# Reading a nanobody interface with a DUF1344 protein

Target, a DUF1344 domain-containing protein from Stappiaceae: MNFIARMTALALSAMIATSAIAGESEGHIVNIDNENATISLSDGQTYLIPVDFYVDDLQPGMKVRVVFDEEGGQKVLADLQIEE

Starting nanobody: QVQLVESGGGSVQAGGSLRLSCAASGSTFSKYNMGWYRQAPGKQRELVAAISSSGRTDYADFVKGRFTISRDNAKNTVYLQMNSLKPEDTAVYYCKATRSASPRYYDEDGYWGQGTQVTVSS

A model of the two together, with the target as the first chain:
């Protein structure tokens, strides 16, 4: 039963990961961790930053809107927009 | 509230050069990431080149080495220098202004110009 339940869970996780709709959030940048390529927002969440993003212009305190994909409990940015 | 006007399009023979300009007005230009996109008939609009507010550039794989994007914040203008043009480069070229940190994210809510036609004949 545990083996079958694990296979079912993996299939559901794969389906969720492959068909997941991008989540959205807004907040201020609380922290930028260049070592781990992450950004933390005032929404209480931490996001992985893809290597091709323009991160040099990002600073704590900026208002941002993010679009992200979720996989395995991690949130990976699809977009980050600086709000005015 | 950013208005964008492209210019510099036209017809050239293969191997020729064109320089596109995109003049911006309305909001503070220096805070926007800028990009050039193109759309050929029957195709989706695709990224050609992007330049961040700090001057970092990114190019689509198919145009790297032939095109150069640049910006002049004093003139609120972004440029695309296109060299070694090929018939496959024939398209309407659009300027885009965005606050997106992703050079390759489409961002349907960005500001777009009306486009300028580039035609490359063999």
């Amino acid at each position: 039963m545990n083996f079958i339940a694990r296979m079912t869970a993996l299939a559901l996780s794969a389906m969720i990961a492959t068909s997941a709709i991008a989540g959205e959030s807004e907040g201020h940048i609380v922290n930028i961790d260049n070592e781990n390529a992450t950004i933390s927002l005032s929404d209480g969440q931490t996001y992985l930053i893809p290597v091709d993003f323009y991160v040099d212009d990002l600073q704590p305190g900026m208002k941002v809107r993010v679009v992200f994909d979720e996989e395995g409990g991690q949130k990976v940015l699809a977009d980050l927009q600086i709000e005015e | 509230q950013v208005q964008l006007v492209e210019s510099g399009g036209g017809s050239v023979q293969a191997g020729g050069s064109l320089r596109l300009s995109c003049a911006a007005s309305g909001s503070t230009f220096s805070k926007y990431n800028m990009g050039w996109y193109r759309q050929a008939p029957g195709k989706q609009r695709e990224l050609v080149a992007a330049i961040s507010s700090s001057g970092r550039t990114d190019y689509a794989d198919f145009v790297k080495g032939r095109f150069t994007i640049s910006r002049d914040n004093a003139k609120n203008t972004v440029y695309l220098q296109m060299n070694s043009l090929k018939p496959e480069d024939t398209a309407v070229y659009y300027c885009k202004a965005t606050r997106s940190a992703s050079p390759r994210y489409y961002d349907e809510d960005g500001y777009w110009g009306q486009g300028t036609q580039v035609t490359v004949s063999s």

The site combines a target loop carrying Asp52, Phe53 and Tyr54, the nearby helical residues Asp56 and Asp57, and a strand running from Ala78 to Ile82. The nanobody's CDR1 and CDR2 loops gather around target Tyr54, while CDR3 reaches both loop and strand.

All structures and outcomes here are computed rather than measured, with effects on binding inferred from modelled complexes and how their interfaces score. Numbering is sequential along each chain and follows no antibody scheme. Every trial mutates the baseline, the best nanobody so far, and is compared with it.

## CDR3 along the target strand

Q: In trial 1, what does the CDR3 mutation R99S do?

A: The predicted effect is negative. Binder Arg99 rests against target Ile82 and hydrogen-bonds to its backbone through both main chain and side chain. The serine variant cannot be placed reliably, so its contacts are unknown, though such a short side chain would probably lack arginine's reach.

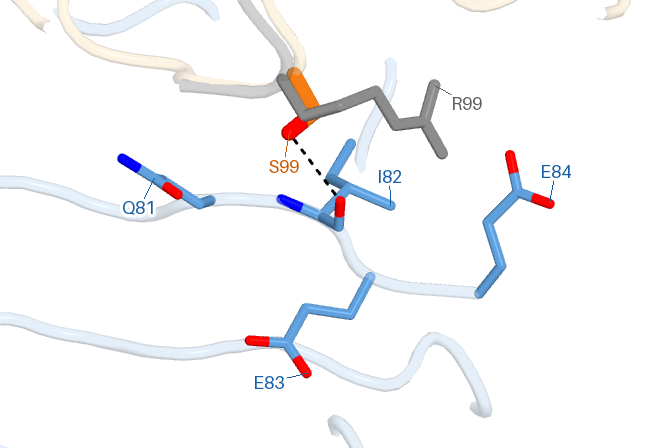
R99S is shown with the old side chain in gray, the new one in orange, and target Gln81, Ile82, Glu83 and Glu84 in blue. Throughout, dashed lines are the polar contacts of just the one model drawn; only those that persist from model to model count as bonds in the text.

Q: Trial 2 combines S52I in CDR2 with R99H. How does the pair fare?

A: It scores far below the baseline. Binder Ser52 originally lies against target Tyr54, and binder Arg99 against target Ile82. The variant has no dependable modelled position. Both parts of the site may be disturbed, but the mutations' effects cannot be separated.

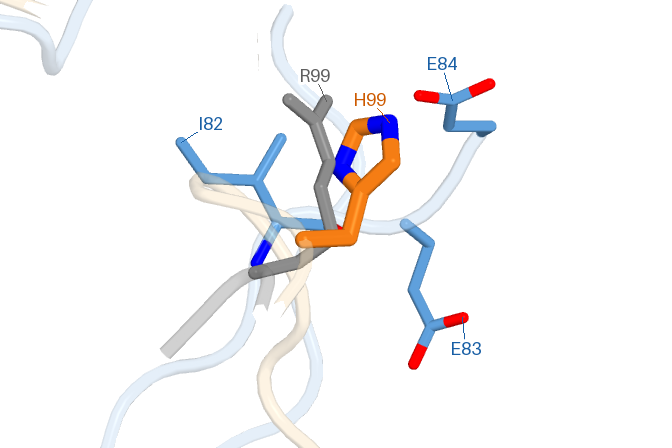
R99H is shown near target Ile82, Glu83 and Glu84, with the variant superimposed on the earlier pose.

Q: What follows from R99L in trial 3?

A: The variant comes out behind in the prediction. Leucine preserves the main-chain hydrogen bond and packing with target Ile82, but loses the side-chain hydrogen bond. This suggests that arginine's polar, charged tip offers something a hydrocarbon cannot.

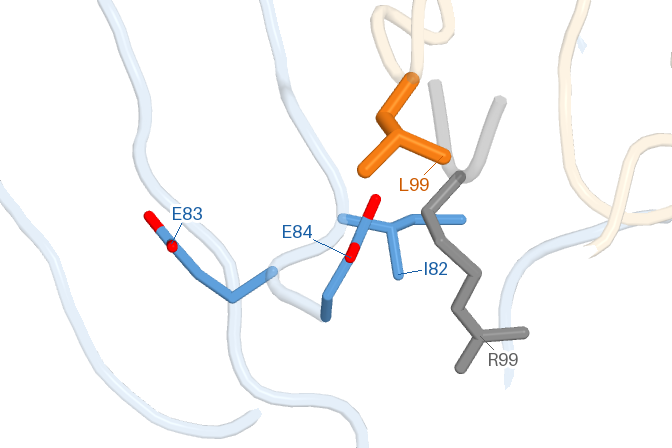
R99L appears beside target Ile82, Glu83 and Glu84.

Q: Trial 4 makes S102N, further along CDR3. What is the result?

A: The predicted effect is positive, and S102N joins the baseline. Like serine, asparagine sits against target Phe53, but its longer amide side chain also hydrogen-bonds to the backbone of target Ala78, plausibly tying loop and strand together. Elsewhere, binder Ala50 meets target Tyr54, and binder Ser54 and Arg56 gain hydrogen bonds to target Asp56 and the Val51 backbone, respectively.

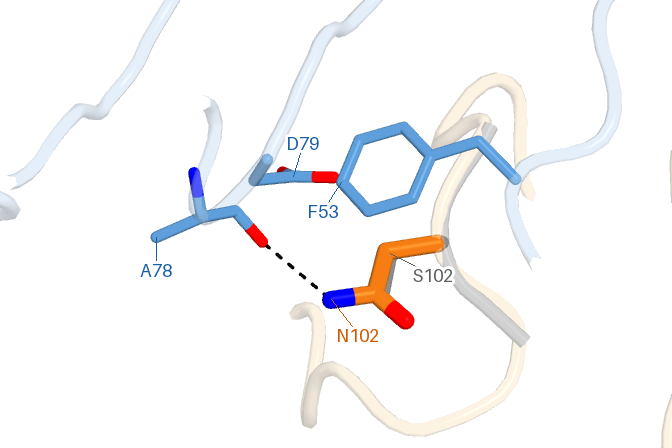
S102N is shown with target Phe53, Ala78 and Asp79, with the old binder superimposed on the new pose.

## Between the aromatic loop and the strand

Q: How does A50L, at the start of CDR2, fare in trial 5?

A: This variant is expected to be a weaker binder. Alanine fits against target Tyr54, whereas leucine only grazes it. Binder Asp58 also loses its packing with that ring, and binder Arg56 loses hydrogen bonds to the target backbone at Val51 and Phe53. The added bulk may unsettle CDR2.

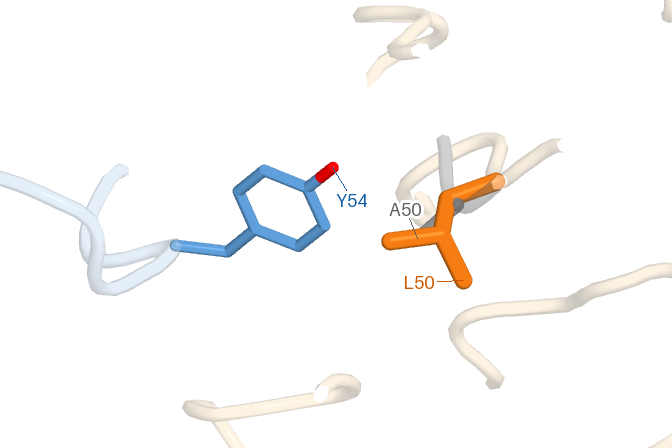
A50L is drawn next to target Tyr54.

Q: Trial 6 introduces A101V in CDR3. How does it compare?

A: It scores above the baseline and is carried forward. Valine retains alanine's main-chain hydrogen bonds with target Tyr54 and Leu80 and its packing with Leu80, while adding contact with target Phe53 and Tyr54. Its extra methyl groups probably fill hydrophobic space between loop and strand. Binder Asn102 also settles against target Asp79.

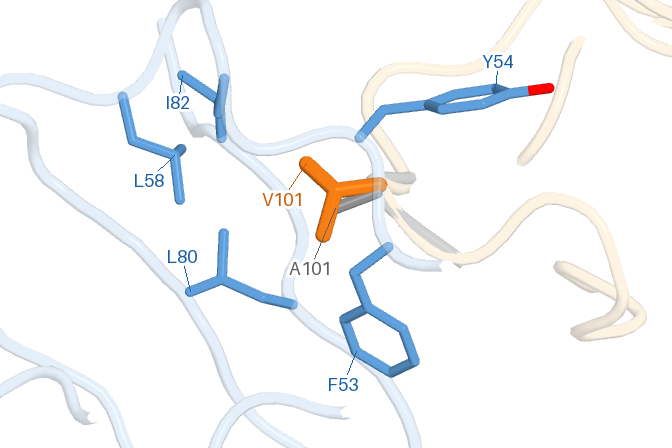
A101V is shown among target Phe53, Tyr54, Leu58, Leu80 and Ile82.

Q: What happens when trial 7 pairs K31V in CDR1 with R99I?

A: The pair comes out far behind in the prediction. In the baseline, binder Lys31 forms a salt bridge with target Glu84, and binder Arg99 holds target Ile82. No trustworthy arrangement emerges for the variant. Removing positive charges near the target's acidic end is a plausible cause, though neither mutation is isolated.

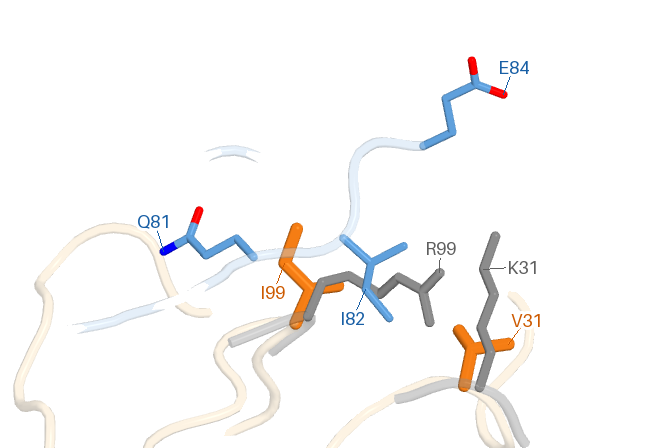
R99I and K31V appear with target Gln81, Ile82 and Glu84.

Q: Trial 8 places S100W and D107Y in CDR3. What is their effect?

A: The predicted effect is strongly negative. Binder Ser100 and Asp107 start with hydrogen bonds to target Asp79 and Gln81, respectively. Tryptophan instead spreads over target Arg65, Val67 and Asp79 to Gln81, hydrogen-bonding to Gln81, while tyrosine finds no lasting partner.

The nanobody shifts, gaining main-chain hydrogen bonds to target Asp79 but losing the salt bridge from binder Asp109 to target Arg65. The broader contact apparently fails to compensate for what is displaced.

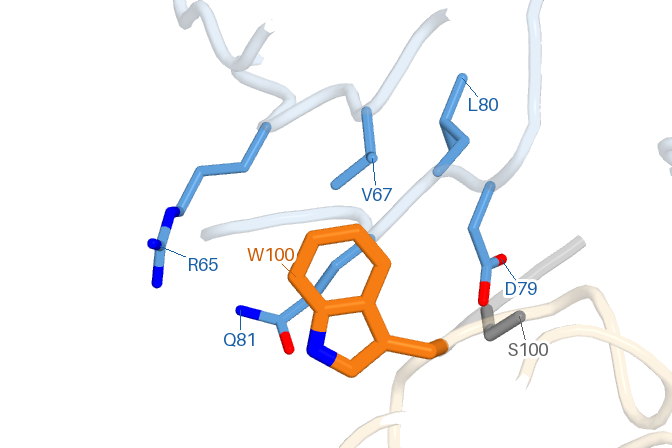
S100W is drawn with target Arg65, Val67, Asp79, Leu80 and Gln81.

Q: Where do I51A in CDR2 and P103F in CDR3 leave the design in trial 9?

A: It scores far below the baseline. Alanine gives up isoleucine's faint contact with target Tyr54, while phenylalanine lies against that ring as proline does. Binder Tyr105 gains contact with target Val67 and Ala78, but binder Asn33 and Asp58 lose their packing with target Tyr54, and binder Arg56 loses its hydrogen bond to target Phe53. Either mutation could alter the shape of the loops.

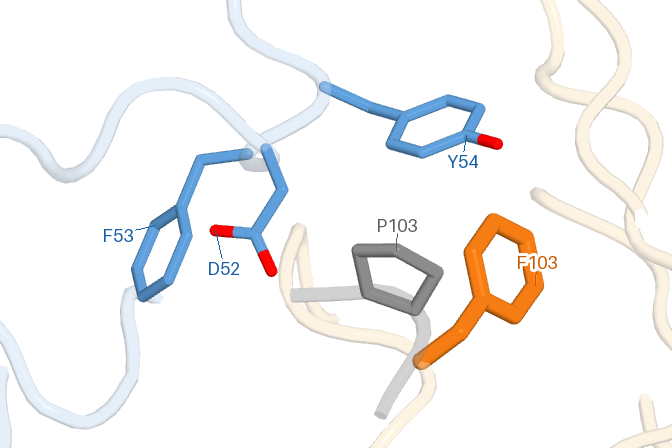
P103F appears beside target Asp52, Phe53 and Tyr54.

Q: In trial 10, what comes of S53L in CDR2?

A: A weaker binder is expected. Serine's hydrogen bond to target Asp57 gives way to simple contact with leucine, probably a poor partner for a carboxylate. Binder Arg99 regains a hydrogen bond to the target Ile82 backbone, but other losses include the salt bridge between binder Asp109 and target Arg65.

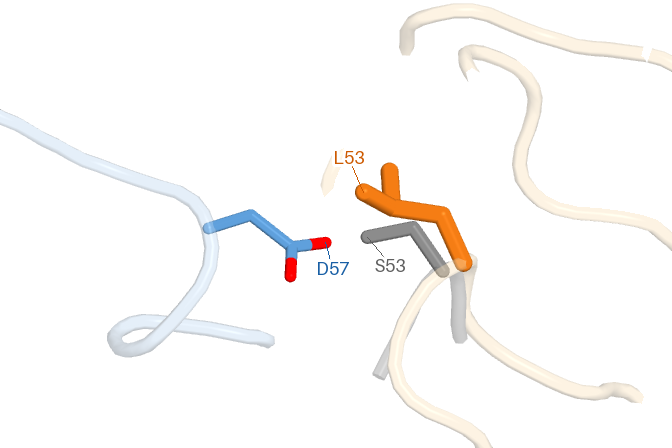
S53L is shown next to target Asp57.

Q: Trial 11 makes the single CDR3 mutation S100I. How does it fare?

A: It falls far behind in the prediction. Isoleucine has no hydroxyl to reproduce serine's hydrogen bond to target Asp79, and the complex is too uncertain to describe. Together with trial 8, this suggests that binder position 100 suits a small polar residue.

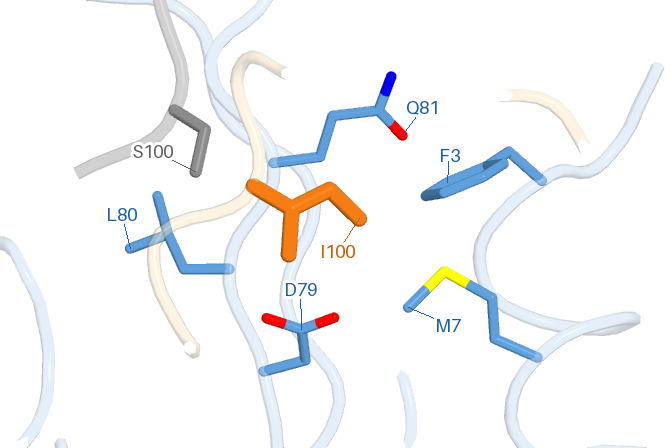
S100I is drawn with target Phe3, Met7, Asp79, Leu80 and Gln81.

Q: Trial 12 repeats R99L, now with S102N and A101V present. What happens?

A: The predicted effect is again negative. Leucine keeps arginine's packing and main-chain hydrogen bond with target Ile82 and adds contact with target Glu84. Arginine's side-chain hydrogen bond is absent from this baseline, so its loss cannot explain both leucine trials. A preference for positive charge near the target's acidic end would fit every substitution tried here.

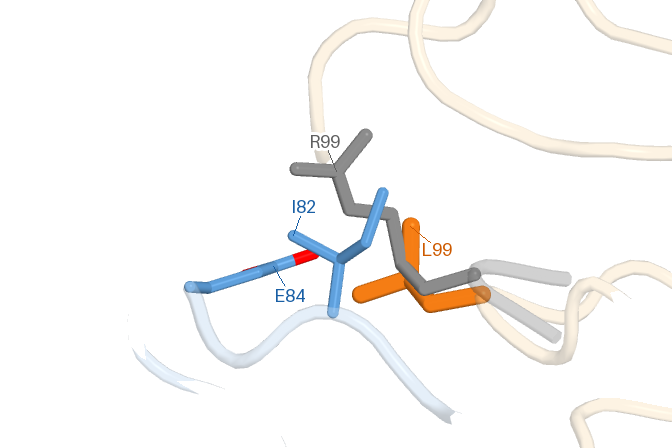
R99L appears with target Ile82 and Glu84.

## CDR2 around target Tyr54 and Asp57

Q: What do S52Y in CDR2 and D107S in CDR3 do in trial 13?

A: They score about level with the baseline and are not kept. Tyrosine maintains serine's contact with target Tyr54, while binder position 107 loses its hydrogen bond to target Gln81. The nanobody repositions, so its Ser53 and Ser54 hydrogen-bond to target Tyr54 as its Asp58 lets go. Gains and losses may cancel.

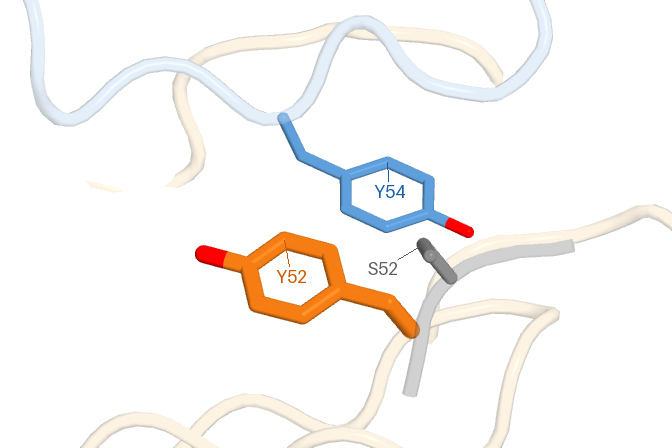
S52Y is shown beside target Tyr54.

Q: How does the CDR2 mutation S54N compare in trial 14?

A: The predicted effect is neutral, and the baseline stands. Serine only brushes target Asp56 and Asp57, whereas asparagine reaches Asp57 with a hydrogen bond. Loss of the salt bridge from binder Asp109 to target Arg65 may offset that gain.

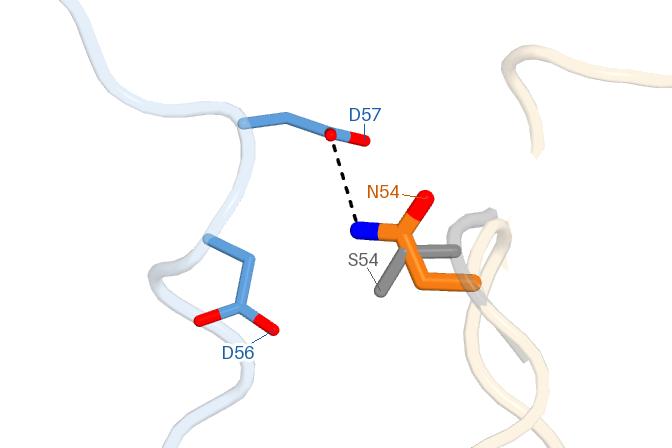
S54N is drawn with target Asp56 and Asp57.

Q: Trial 15 makes I51L in CDR2. What is the outcome?

A: It scores below the baseline. Both isomers make only glancing contact with target Tyr54, so the local contacts do not explain the result. Binder Asp109 loses its salt bridge to target Arg65, but that also happens in the neutral trial 14.

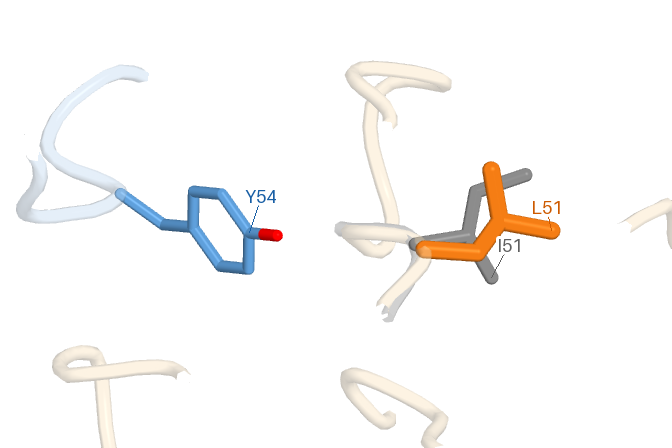
I51L appears near target Tyr54.

Q: In trial 16, how do D58M in CDR2 and P103I in CDR3 fare?

A: The variant is expected to be a much weaker binder. Methionine touches target Asp52 and Tyr54 but lacks aspartate's hydrogen bond to Tyr54. Isoleucine keeps proline's contact with that ring, and new contacts appear elsewhere. As in trial 9, removing proline may loosen CDR3, though neither trial tests this alone.

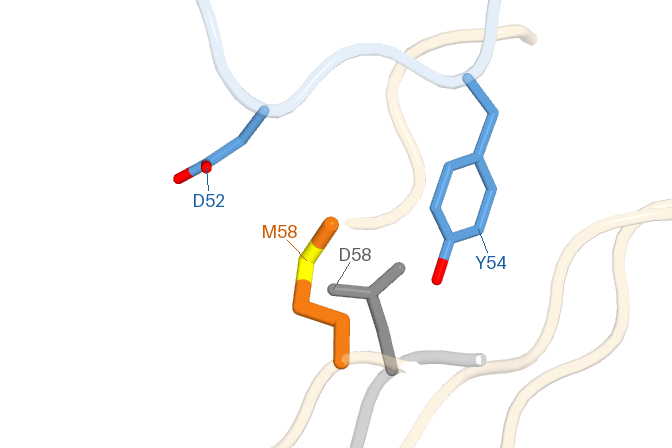
D58M is shown with target Asp52 and Tyr54.

## CDR3 and the rim of the interface

Q: Trial 17 combines V101A and Y105M in CDR3. What results?

A: The design comes out far behind in the prediction. Alanine keeps the main-chain hydrogen bonds but gives up valine's packing with target Phe53 and Tyr54. Methionine, like tyrosine, lies against target Asp79. Trial 6 suggests that losing valine contributes, while the share due to Y105M is unknown.

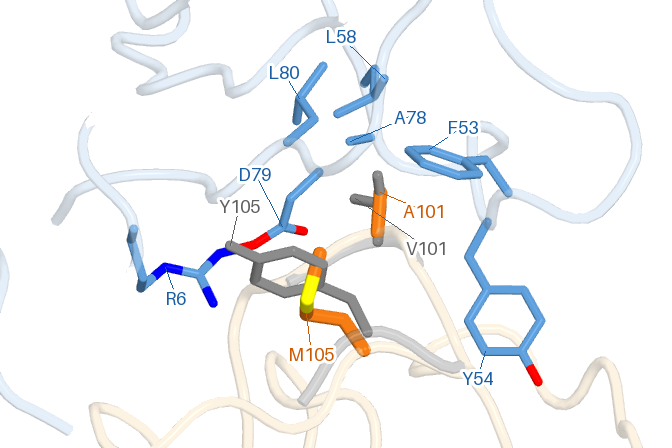
V101A and Y105M appear with target residues including Phe53, Tyr54, Ala78, Asp79 and Leu80.

Q: What follows from D58P in CDR2 and Y106I in CDR3 in trial 18?

A: The pair comes out ahead in the prediction, and both enter the baseline. Proline stays against target Tyr54 without aspartate's hydrogen bond. Neither residue at binder position 106 touches the target consistently.

Binder Arg56 and Arg104 gain salt bridges to target Asp56 and Asp52, respectively, although Arg56 loses its hydrogen bond to target Phe53. Binder Ser54 takes over from Ser53 in bonding to target Asp57. Removing a negative charge near this acidic surface may help, but neither mutation can be credited alone.

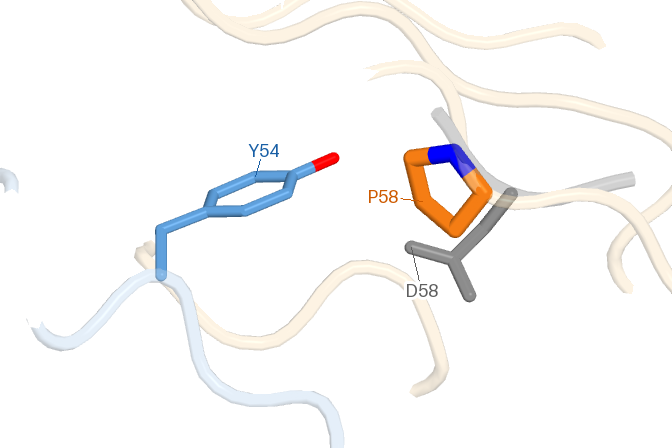
D58P is drawn beside target Tyr54.

Q: What does I106S in CDR3 do in trial 19?

A: The predicted effect is negative, so isoleucine stays. It has no persistent target partner, and serine merely skims target Asn2 and Phe3. These contacts offer no clear explanation, though a larger side chain might support CDR3's shape.

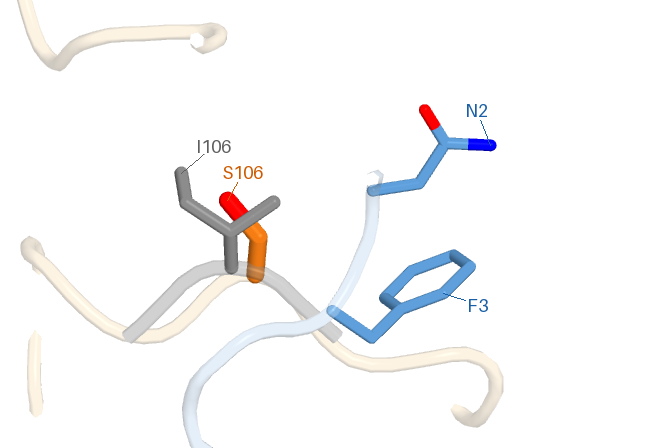
I106S is shown near target Asn2 and Phe3.

## The whole interface

The best design carries D58P, A101V, S102N and Y106I. It scores far above the starting nanobody, and its interface is predicted with confidence.

Final nanobody: QVQLVESGGGSVQAGGSLRLSCAASGSTFSKYNMGWYRQAPGKQRELVAAISSSGRTPYADFVKGRFTISRDNAKNTVYLQMNSLKPEDTAVYYCKATRSVNPRYIDEDGYWGQGTQVTVSS

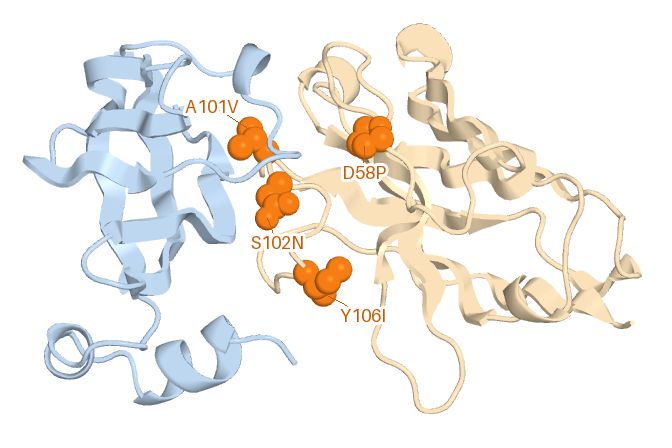
The final complex shows the target in pale blue and the binder in pale orange, with side chains that differ from the start as orange spheres.

The predictions favor a CDR3 that bridges the target's aromatic loop and strand, held by main-chain hydrogen bonds to target Tyr54, Leu80 and Ile82. The best-supported choices are a compact hydrophobic valine at binder position 101 and an asparagine at 102, whose amide reaches the target Ala78 backbone. Beside them, position 100 suits a small hydrogen-bonding residue facing target Asp79. Position 99 suits arginine, which in the final model holds target Ile82 and forms a salt bridge with Glu84.

Around target Tyr54, the favored binder residues are modest in size: Asn33, Ser52, Pro58 and Pro103. The target's nearby acids are met by polar or positive partners, namely binder Ser54, Arg56 and Arg104.

The predictions argue against leucine at binder positions 50, 51 or 53, bulk at 100, serine at 106 and loss of Arg99. Replacing binder Pro103 also looks unfavorable, though that evidence comes only from paired mutations. Added bulk is favored where it fills space while preserving the surrounding hydrogen bonds.